User: The target is a copper-binding protein from a Hyphomicrobiales bacterium.

Target sequence: MNRTNAFCAGMFFSVAALTLAAPAYAHHSHANVVEETIELSGTVKEFEWTNPHSWITLDVVNNETGAHQEWLLEARAPAQLLRRGWQRDSLKPGDVVSVTLRPLRSGGPGGLVRLITFPDGSKLQDEQRAPDR

Starting minibinder: QEFEEISDEVLELLEKLVEELREKGYPIKDEGNPEFGIRFKEFFGEKGYSNEEIIEFYKFFYDDEDDIELIETFENFLNQ

Backbone model:
């Protein structure tokens, strides 16, 4: 007497929806930029010493094509830059610099400045700690 | 934490203070240096700002969580 007992009583596994608590994305940090930094070299076209943020317009040349692209870079407010050793004339049109920045999430030509390096090796920092290298 | 901005007038005064300190060879970097706090208080105090206003300007200058101890030291200095 061979009977197969096929009972489907144990197959009611609800796939428990894994409820991931999404972080509240609303504090006043720079959510429009990615965390990872990149490095660009270019020529300063303008340095805007203004509230609530300072701005740097950088002319960047594609080394392969010779094409120019303007980057608009955000820096801290002037009072915070003063503490970091900056001043109103720290950058001038024609200055050639290397910039470490957090790029826009959009992929557009912009981001947040972390560090500026001059050809003589002198530096300006926009953060309180030096970038980790 | 919300970022606030200072007035253009106060910004110009901060620039002047920093310039004066550089010309005299005083540090403008705060690593617990009492000389900077003393000069900061003297500069704004002579212009008629209250201690409460001076503390607020100091807080704009030192805007990071890591600066809390420095800000508290400055507040204690002004309130004594």
């Amino acid at each position: 007497m061979n009977r197969t007992n096929a009972f489907c009583a144990g197959m009611f596994f609800s796939v428990a929806a894994l409820t991931l608590a999404a972080p509240a994305y609303a504090h006043h940090s720079h959510a429009n930029v990615v965390e990872e930094t990149i490095e660009l070299s270019g020529t300063v076209k303008e340095f805007e010493w203004t509230n609530p943020h300072s701005w740097i317009t950088l002319d960047v040349v594609n080394n392969e094509t010779g094409a120019h692209q303007e980057w608009l870079l955000e820096a801290r407010a002037p009072a915070q830059l003063l503490r970091r050793g900056w001043q109103r004339d720290s950058l001038k049109p024609g200055d050639v610099v290397s910039v470490t920045l957090r790029p826009l999430r959009s992929g557009g030509p912009g981001g947040l400045v972390r560090l500026i390096t001059f050809p003589d090796g002198s530096k300006l920092q926009d953060e309180q700690r030096a970038p980790d290298r | 934490q919300e970022f606030e901005e200072i007035s253009d007038e106060v910004l110009e005064l901060l620039e002047k203070l920093v310039e004066e300190l550089r010309e005299k060879g005083y540090p403008i970097k705060d690593e617990g240096n009492p000389e900077f706090g003393i000069r900061f208080k003297e500069f704004f105090g002579e212009k008629g700002y209250s201690n409460e206003e001076i503390i607020e300007f100091y807080k704009f200058f030192y805007d990071d969580e890591d600066d809390i101890e420095l800000i508290e030291t400055f507040e204690n200095f002004l309130n004594q």

Model: All structures and binding outcomes here are computed predictions, not measurements.

User: Is Y62F a gain-of-affinity substitution in the binder?

Model: Yes, predicted affinity improves. This loop residue loses its hydroxyl but still lies against target Arg83. The binder shifts, bringing its Leu11 onto target Ala79 and its Phe60 onto target Ala77 and Ala79, and that nonpolar contact may explain the gain. This variant becomes the template, the design that further substitutions build on.

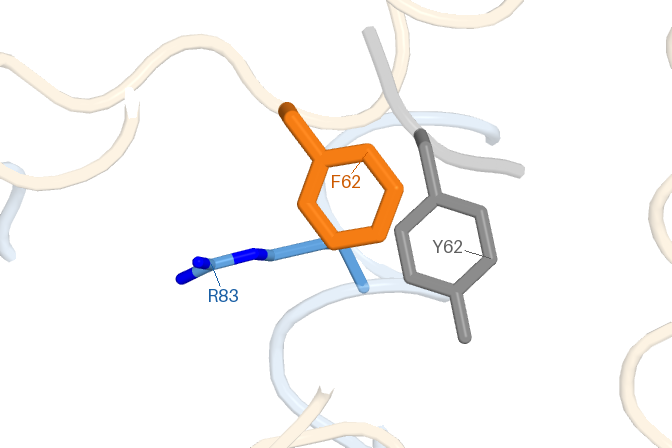
Y62F beside target Arg83, with the old side chain gray, the new one orange and target residues blue. Throughout, dashed lines are the polar contacts of just the one model drawn; the text follows the consensus of the predictions, so the two can differ.

User: My colleague thinks K29E with F61M binds more poorly than the template. Is that true?

Model: No, it is predicted to bind more strongly. In helix 3, Met61 keeps phenylalanine's contacts with target Leu82 and Arg83. Loop residue 29 only grazes the target, though a negative charge plausibly suits nearby target Arg83. Binder Asp64 also gains a salt bridge to target Arg76. Neither substitution can be credited alone, and both join the template.

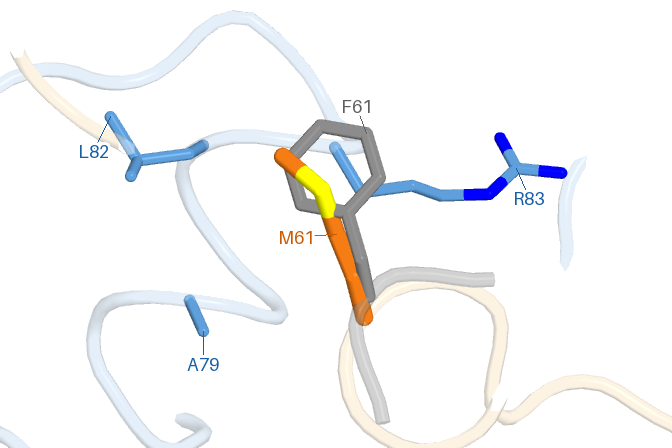
F61M with target Ala79, Leu82 and Arg83.

User: Which way does binding move with E29Y and M61N?

Model: Sharply downward, in the prediction. Tyr29 rests on target Arg83, but the shorter, polar Asn61 trades target Leu82 and Arg83 for Ala79. Binder Asp64 also loses its salt bridges to target Arg76 and Arg84. Weaker nonpolar packing and lost charge pairing could both contribute. The template stays.

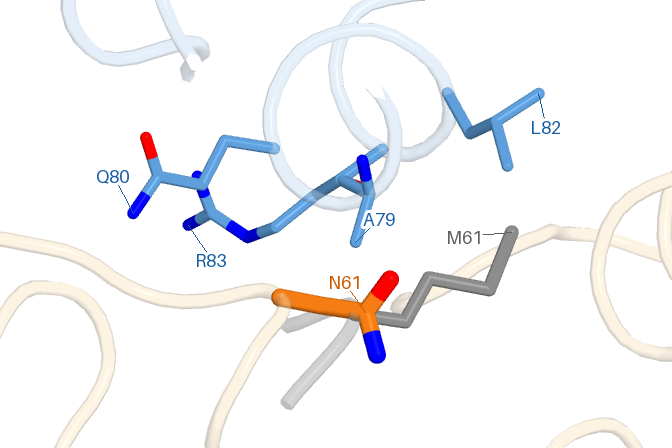
M61N with target Ala79, Gln80, Leu82 and Arg83.

User: Would F62P with D63E make the binder better?

Model: Probably not; it looks far worse. Pro62 gives up packing against target Arg83 and makes a backbone hydrogen bond to target Gln80. Glu63 still pairs with target Arg76, but binder residues 63 and 64 both release target Arg84. A rigid proline beside a longer acid may misalign this loop, and neither is kept.

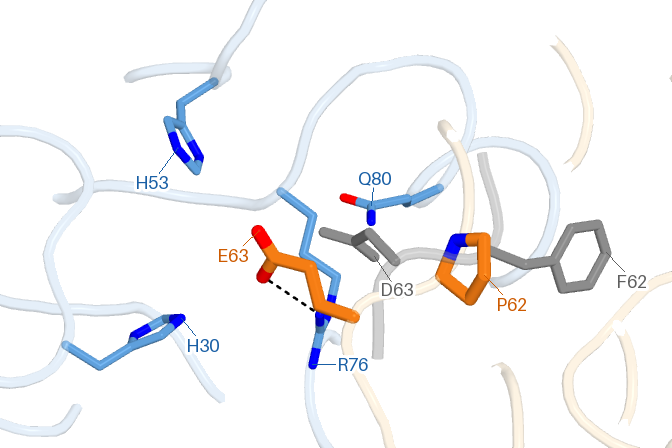
D63E and F62P with target His30, His53, Arg76 and Gln80, the old binder overlaid on the new pose.

User: Does L11I gain affinity?

Model: No, it reduces predicted affinity. In helix 1, Leu11 sits against target Pro78, whereas Ile11 meets target Asn51 instead. Binder Asp64 also loses its salt bridge to target Arg76. The residues are equally large and hydrophobic, so shape probably matters here. Leucine stays.

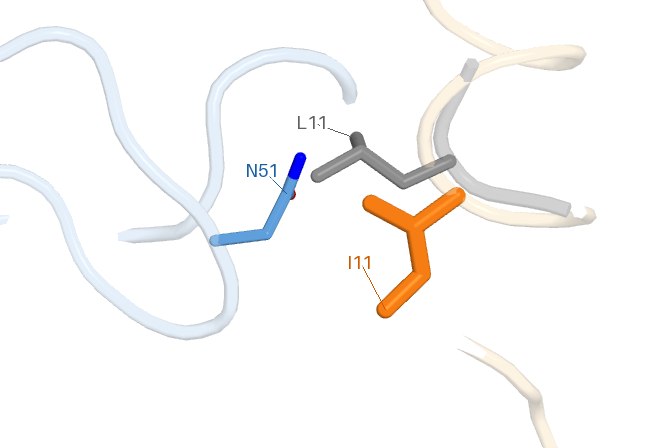
L11I near target Asn51, the old binder overlaid on the new pose.

User: Is my colleague right that D64V weakens binding?

Model: Yes, the prediction agrees. In the binder's loop, Asp64 forms salt bridges with target Arg76 and Arg84 and lies against target Gln128. Uncharged valine makes no lasting contact, and neighboring binder Asp63 slips off target Gln80. This basic patch appears to want a carboxylate, so Asp64 remains.

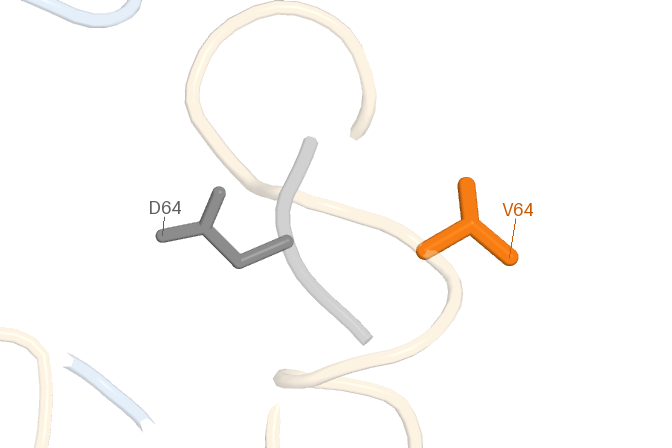
D64V, the old binder overlaid on the new pose, with no target residue close enough to draw.

User: In which direction do V18N and I71V take binding?

Model: Upward: predicted binding improves, and this becomes the template. Residue 18 in helix 1 only brushes target Leu82 before and after, and residue 71 in helix 4 stays off the target, so their own contacts do not explain it. Elsewhere, binder Asp8 gains a hydrogen bond to target Asn51, the binder's Glu29 a backbone hydrogen bond to target Arg83, and its Phe60 contact with target Gln80. Binder Met61 leaves target Arg83, and binder Asp64 leaves target Arg76.

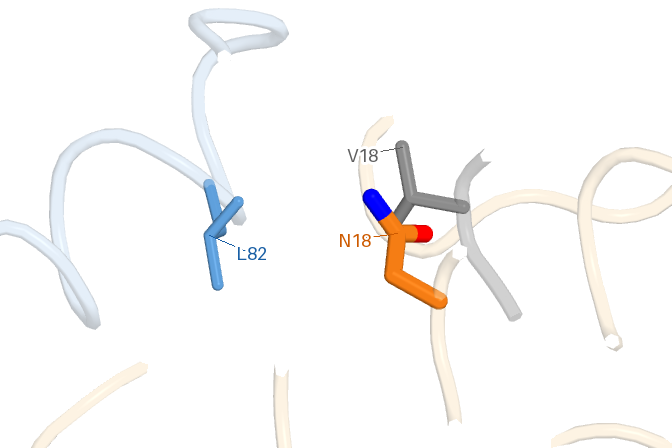
V18N beside target Leu82.

User: Would P27N with I28L improve the binder?

Model: Probably not; it looks about the same. Loop residue 27 makes no lasting contact either way. Leu28 loses isoleucine's packing against target Leu82 and Arg83 but keeps the backbone hydrogen bond to Arg83, suggesting that packing is dispensable. The template is unchanged.

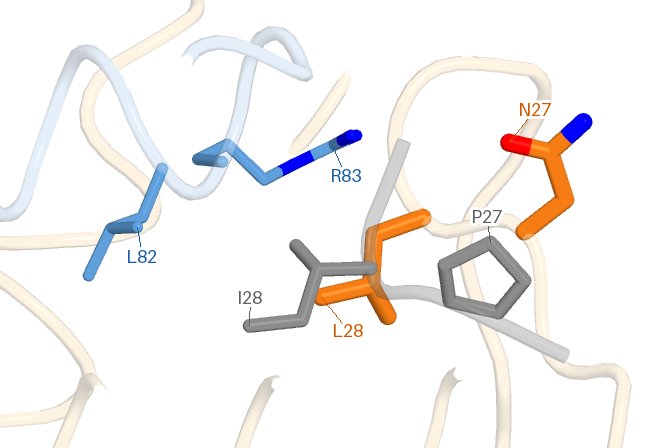
I28L and P27N with target Leu82 and Arg83.

User: Are F60D and D64Q a gain-of-affinity pair?

Model: No, predicted affinity drops steeply. Phe60 in helix 3 covers target Ala77, Ala79 and Gln80, which a small, charged aspartate largely abandons. Neutral Gln64 leaves target Arg84, Gln128 and Arg129 for His27, and the binder shifts. Losing either the aromatic cover or the salt bridge could be responsible. Both are discarded.

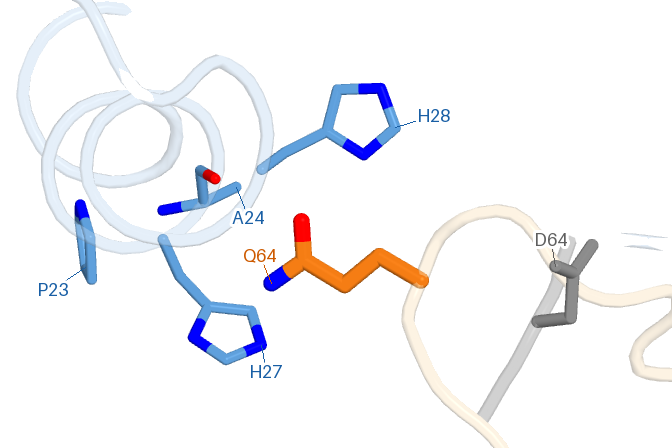
D64Q with target Pro23, Ala24, His27 and His28, the old binder overlaid on the new pose.

User: My colleague expects poorer binding from E4W with I6V. Is that so?

Model: No, predicted binding is comparable. Near the binder's N-terminus, residue 4 has no lasting target contact as glutamate or tryptophan. Val6 still touches target Ala79, and losing Ile6's backbone hydrogen bond to target Asn51 has no evident cost. The template stays.

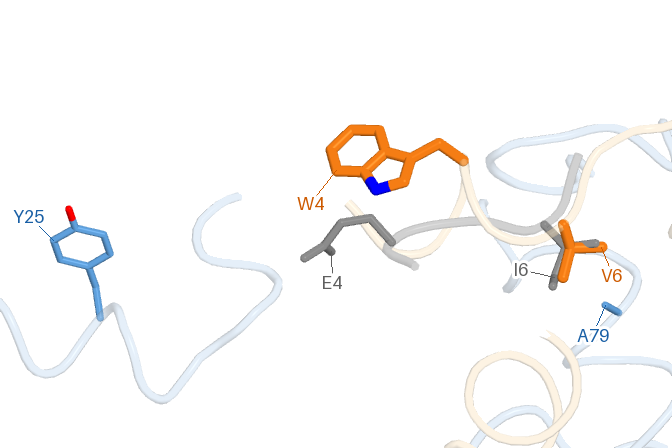
I6V and E4W with target Tyr25 and Ala79.

User: Which way does binding go with E15P and F62Y?

Model: Far downward, as modelled. Glu15 in helix 1 hydrogen-bonds to target Trp49 and forms a salt bridge with target Arg88. Proline does neither and may distort the helix. Tyr62 still meets target Arg83 but reverses an earlier favorable substitution, and the binder shifts. Both may contribute, and neither is kept.

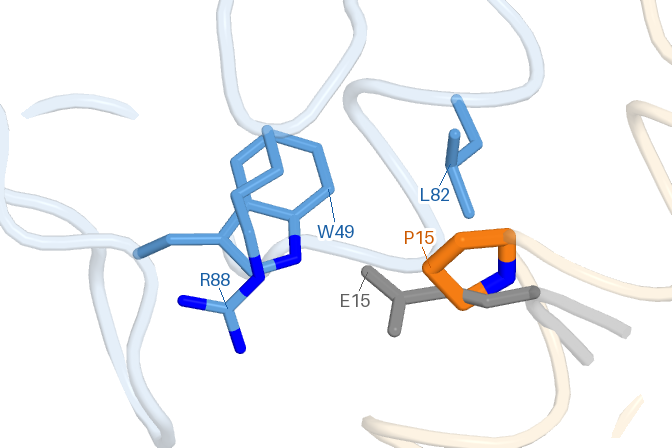
E15P with target Trp49, Leu82 and Arg88.

User: Would E5L with D64E make a better binder?

Model: Probably not; it looks little changed. Residue 5 stays off the interface. Glu64 keeps the salt bridge to target Arg84 and adds target Arg76, while losing contact with target Arg129. This supports the idea that charge matters more than length here. The template keeps Glu5 and Asp64.

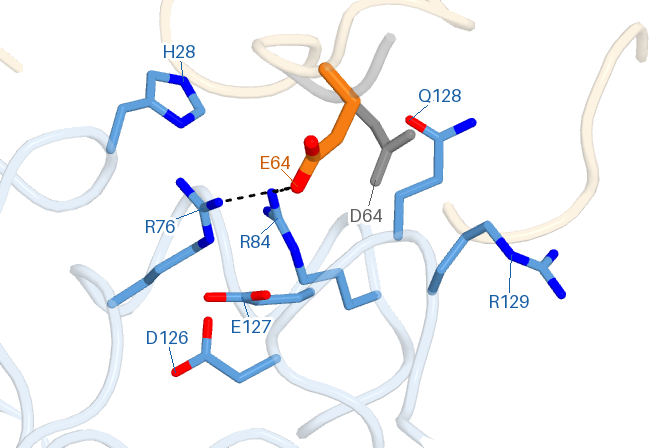
D64E with target residues including Arg76, Arg84, Gln128 and Arg129.

User: Do D64F and E65H raise affinity?

Model: No, they greatly reduce predicted affinity. Phe64 loses all of aspartate's contacts, including the salt bridge to target Arg84. In helix 4, Glu65 only skims target Gln128, and histidine makes no lasting contact. Removing acids near the target's arginines is the likely cost, consistent with D64V. The template stands.

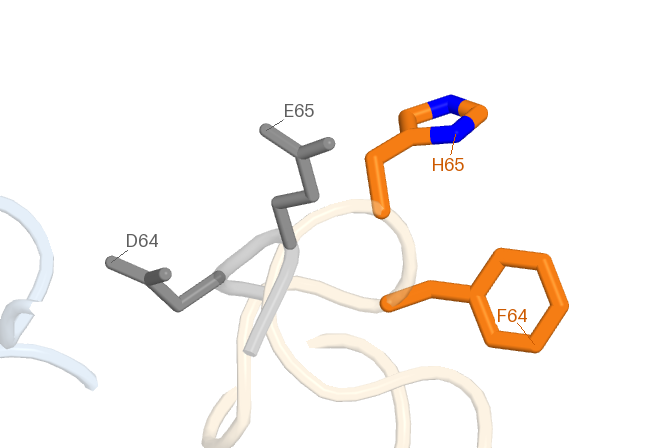
D64F and E65H, the old binder overlaid on the new pose, with no target residue close enough to draw.

User: Does L11Y with R22T bind more poorly, as my colleague thinks?

Model: Yes, much more poorly in the prediction. Tyr11 keeps target Ala79 but exchanges Pro78 for Asn51, and binder Asp8 loses its hydrogen bond to that asparagine. Thr22, also in helix 1, loses arginine's light contact with target Gly85 and Gln87. The ring may fit badly, though its effect is not isolated. Neither is adopted.

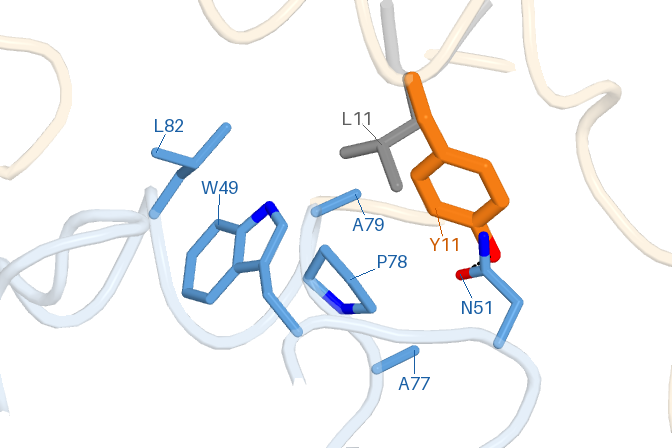
L11Y with target residues including Asn51, Pro78 and Ala79.

User: For E31L, what is the direction of change?

Model: There is no clear change in predicted binding. In this loop, leucine settles against target Arg83, which glutamate only grazes, while binder Glu29 loses its backbone hydrogen bond to that arginine. The effects may cancel, and the template keeps Glu31.

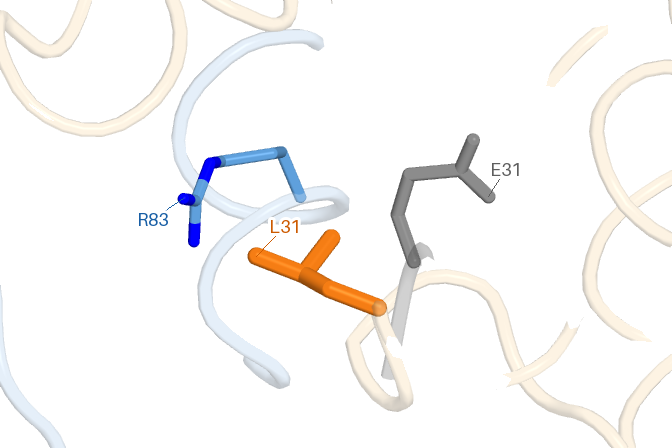
E31L beside target Arg83.

User: Would L11F with E29A make the binder better?

Model: Probably not; it looks much worse. Phe11 retains target Pro78 and Ala79 and also presses on target Asn51. Ala29 loses the negative charge, the backbone hydrogen bond to target Arg83 and most contact with target Gly85. Every replacement of Leu11 meets that asparagine, hinting at a poor fit, but E29A may share responsibility. Neither is kept.

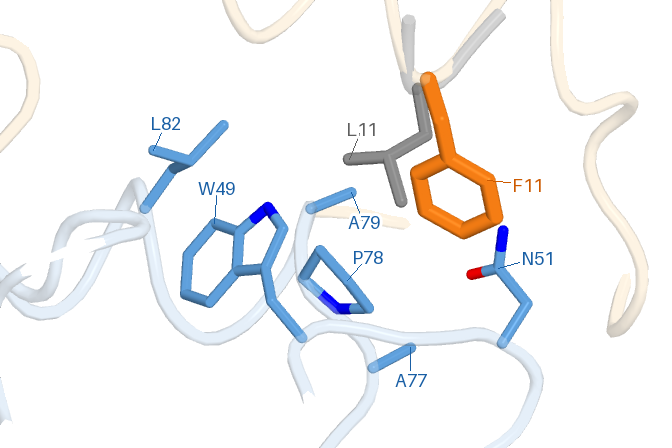
L11F with target residues including Asn51, Pro78 and Ala79.

User: Which design is best overall, and what does this target want?

Model: The best carries V18N, K29E, F61M, Y62F and I71V. It is predicted to bind far better than the starting design, with a confidently modelled interface.

Final sequence: QEFEEISDEVLELLEKLNEELREKGYPIEDEGNPEFGIRFKEFFGEKGYSNEEIIEFYKFMFDDEDDIELVETFENFLNQ

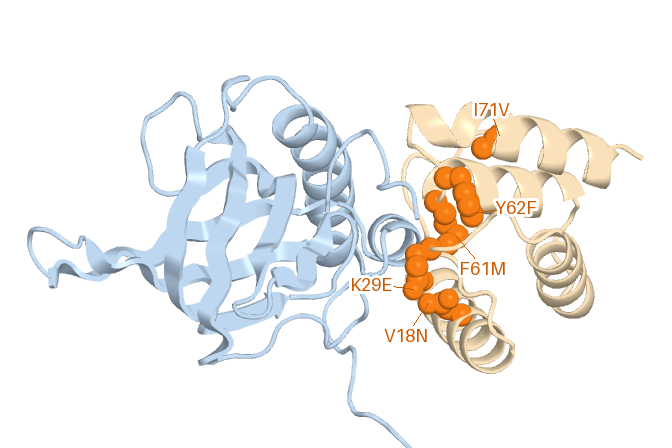
The final complex, with the target pale blue, the binder pale orange and side chains that differ from the start as orange spheres.

The predictions favor nonpolar packing around target residues 77 to 83, flanked by acids. For packing, they favor binder Leu11 against target Pro78 and Ala79, Phe60 over target Ala77, Ala79 and Gln80, Met61 beside it, and phenylalanine rather than tyrosine at 62 against target Arg83.

Among the binder's acids, Glu15 meets target Trp49 and Arg88, Asp63 meets target Arg76 and Arg84, and aspartate or glutamate at 64 meets target Arg84. Binder Asp67 also pairs with target Arg83, though no variant tests it. Binder positions 4, 5, 6, 27, 28 and 31 tolerate the changes tried.

The clearest things to avoid are isoleucine at binder position 11 and loss of the acid at 64. On evidence from paired substitutions only, the predictions also disfavor aromatic rings at 11, small polar residues at 60 or 61, proline at 15 or 62, and tyrosine or alanine in place of Glu29.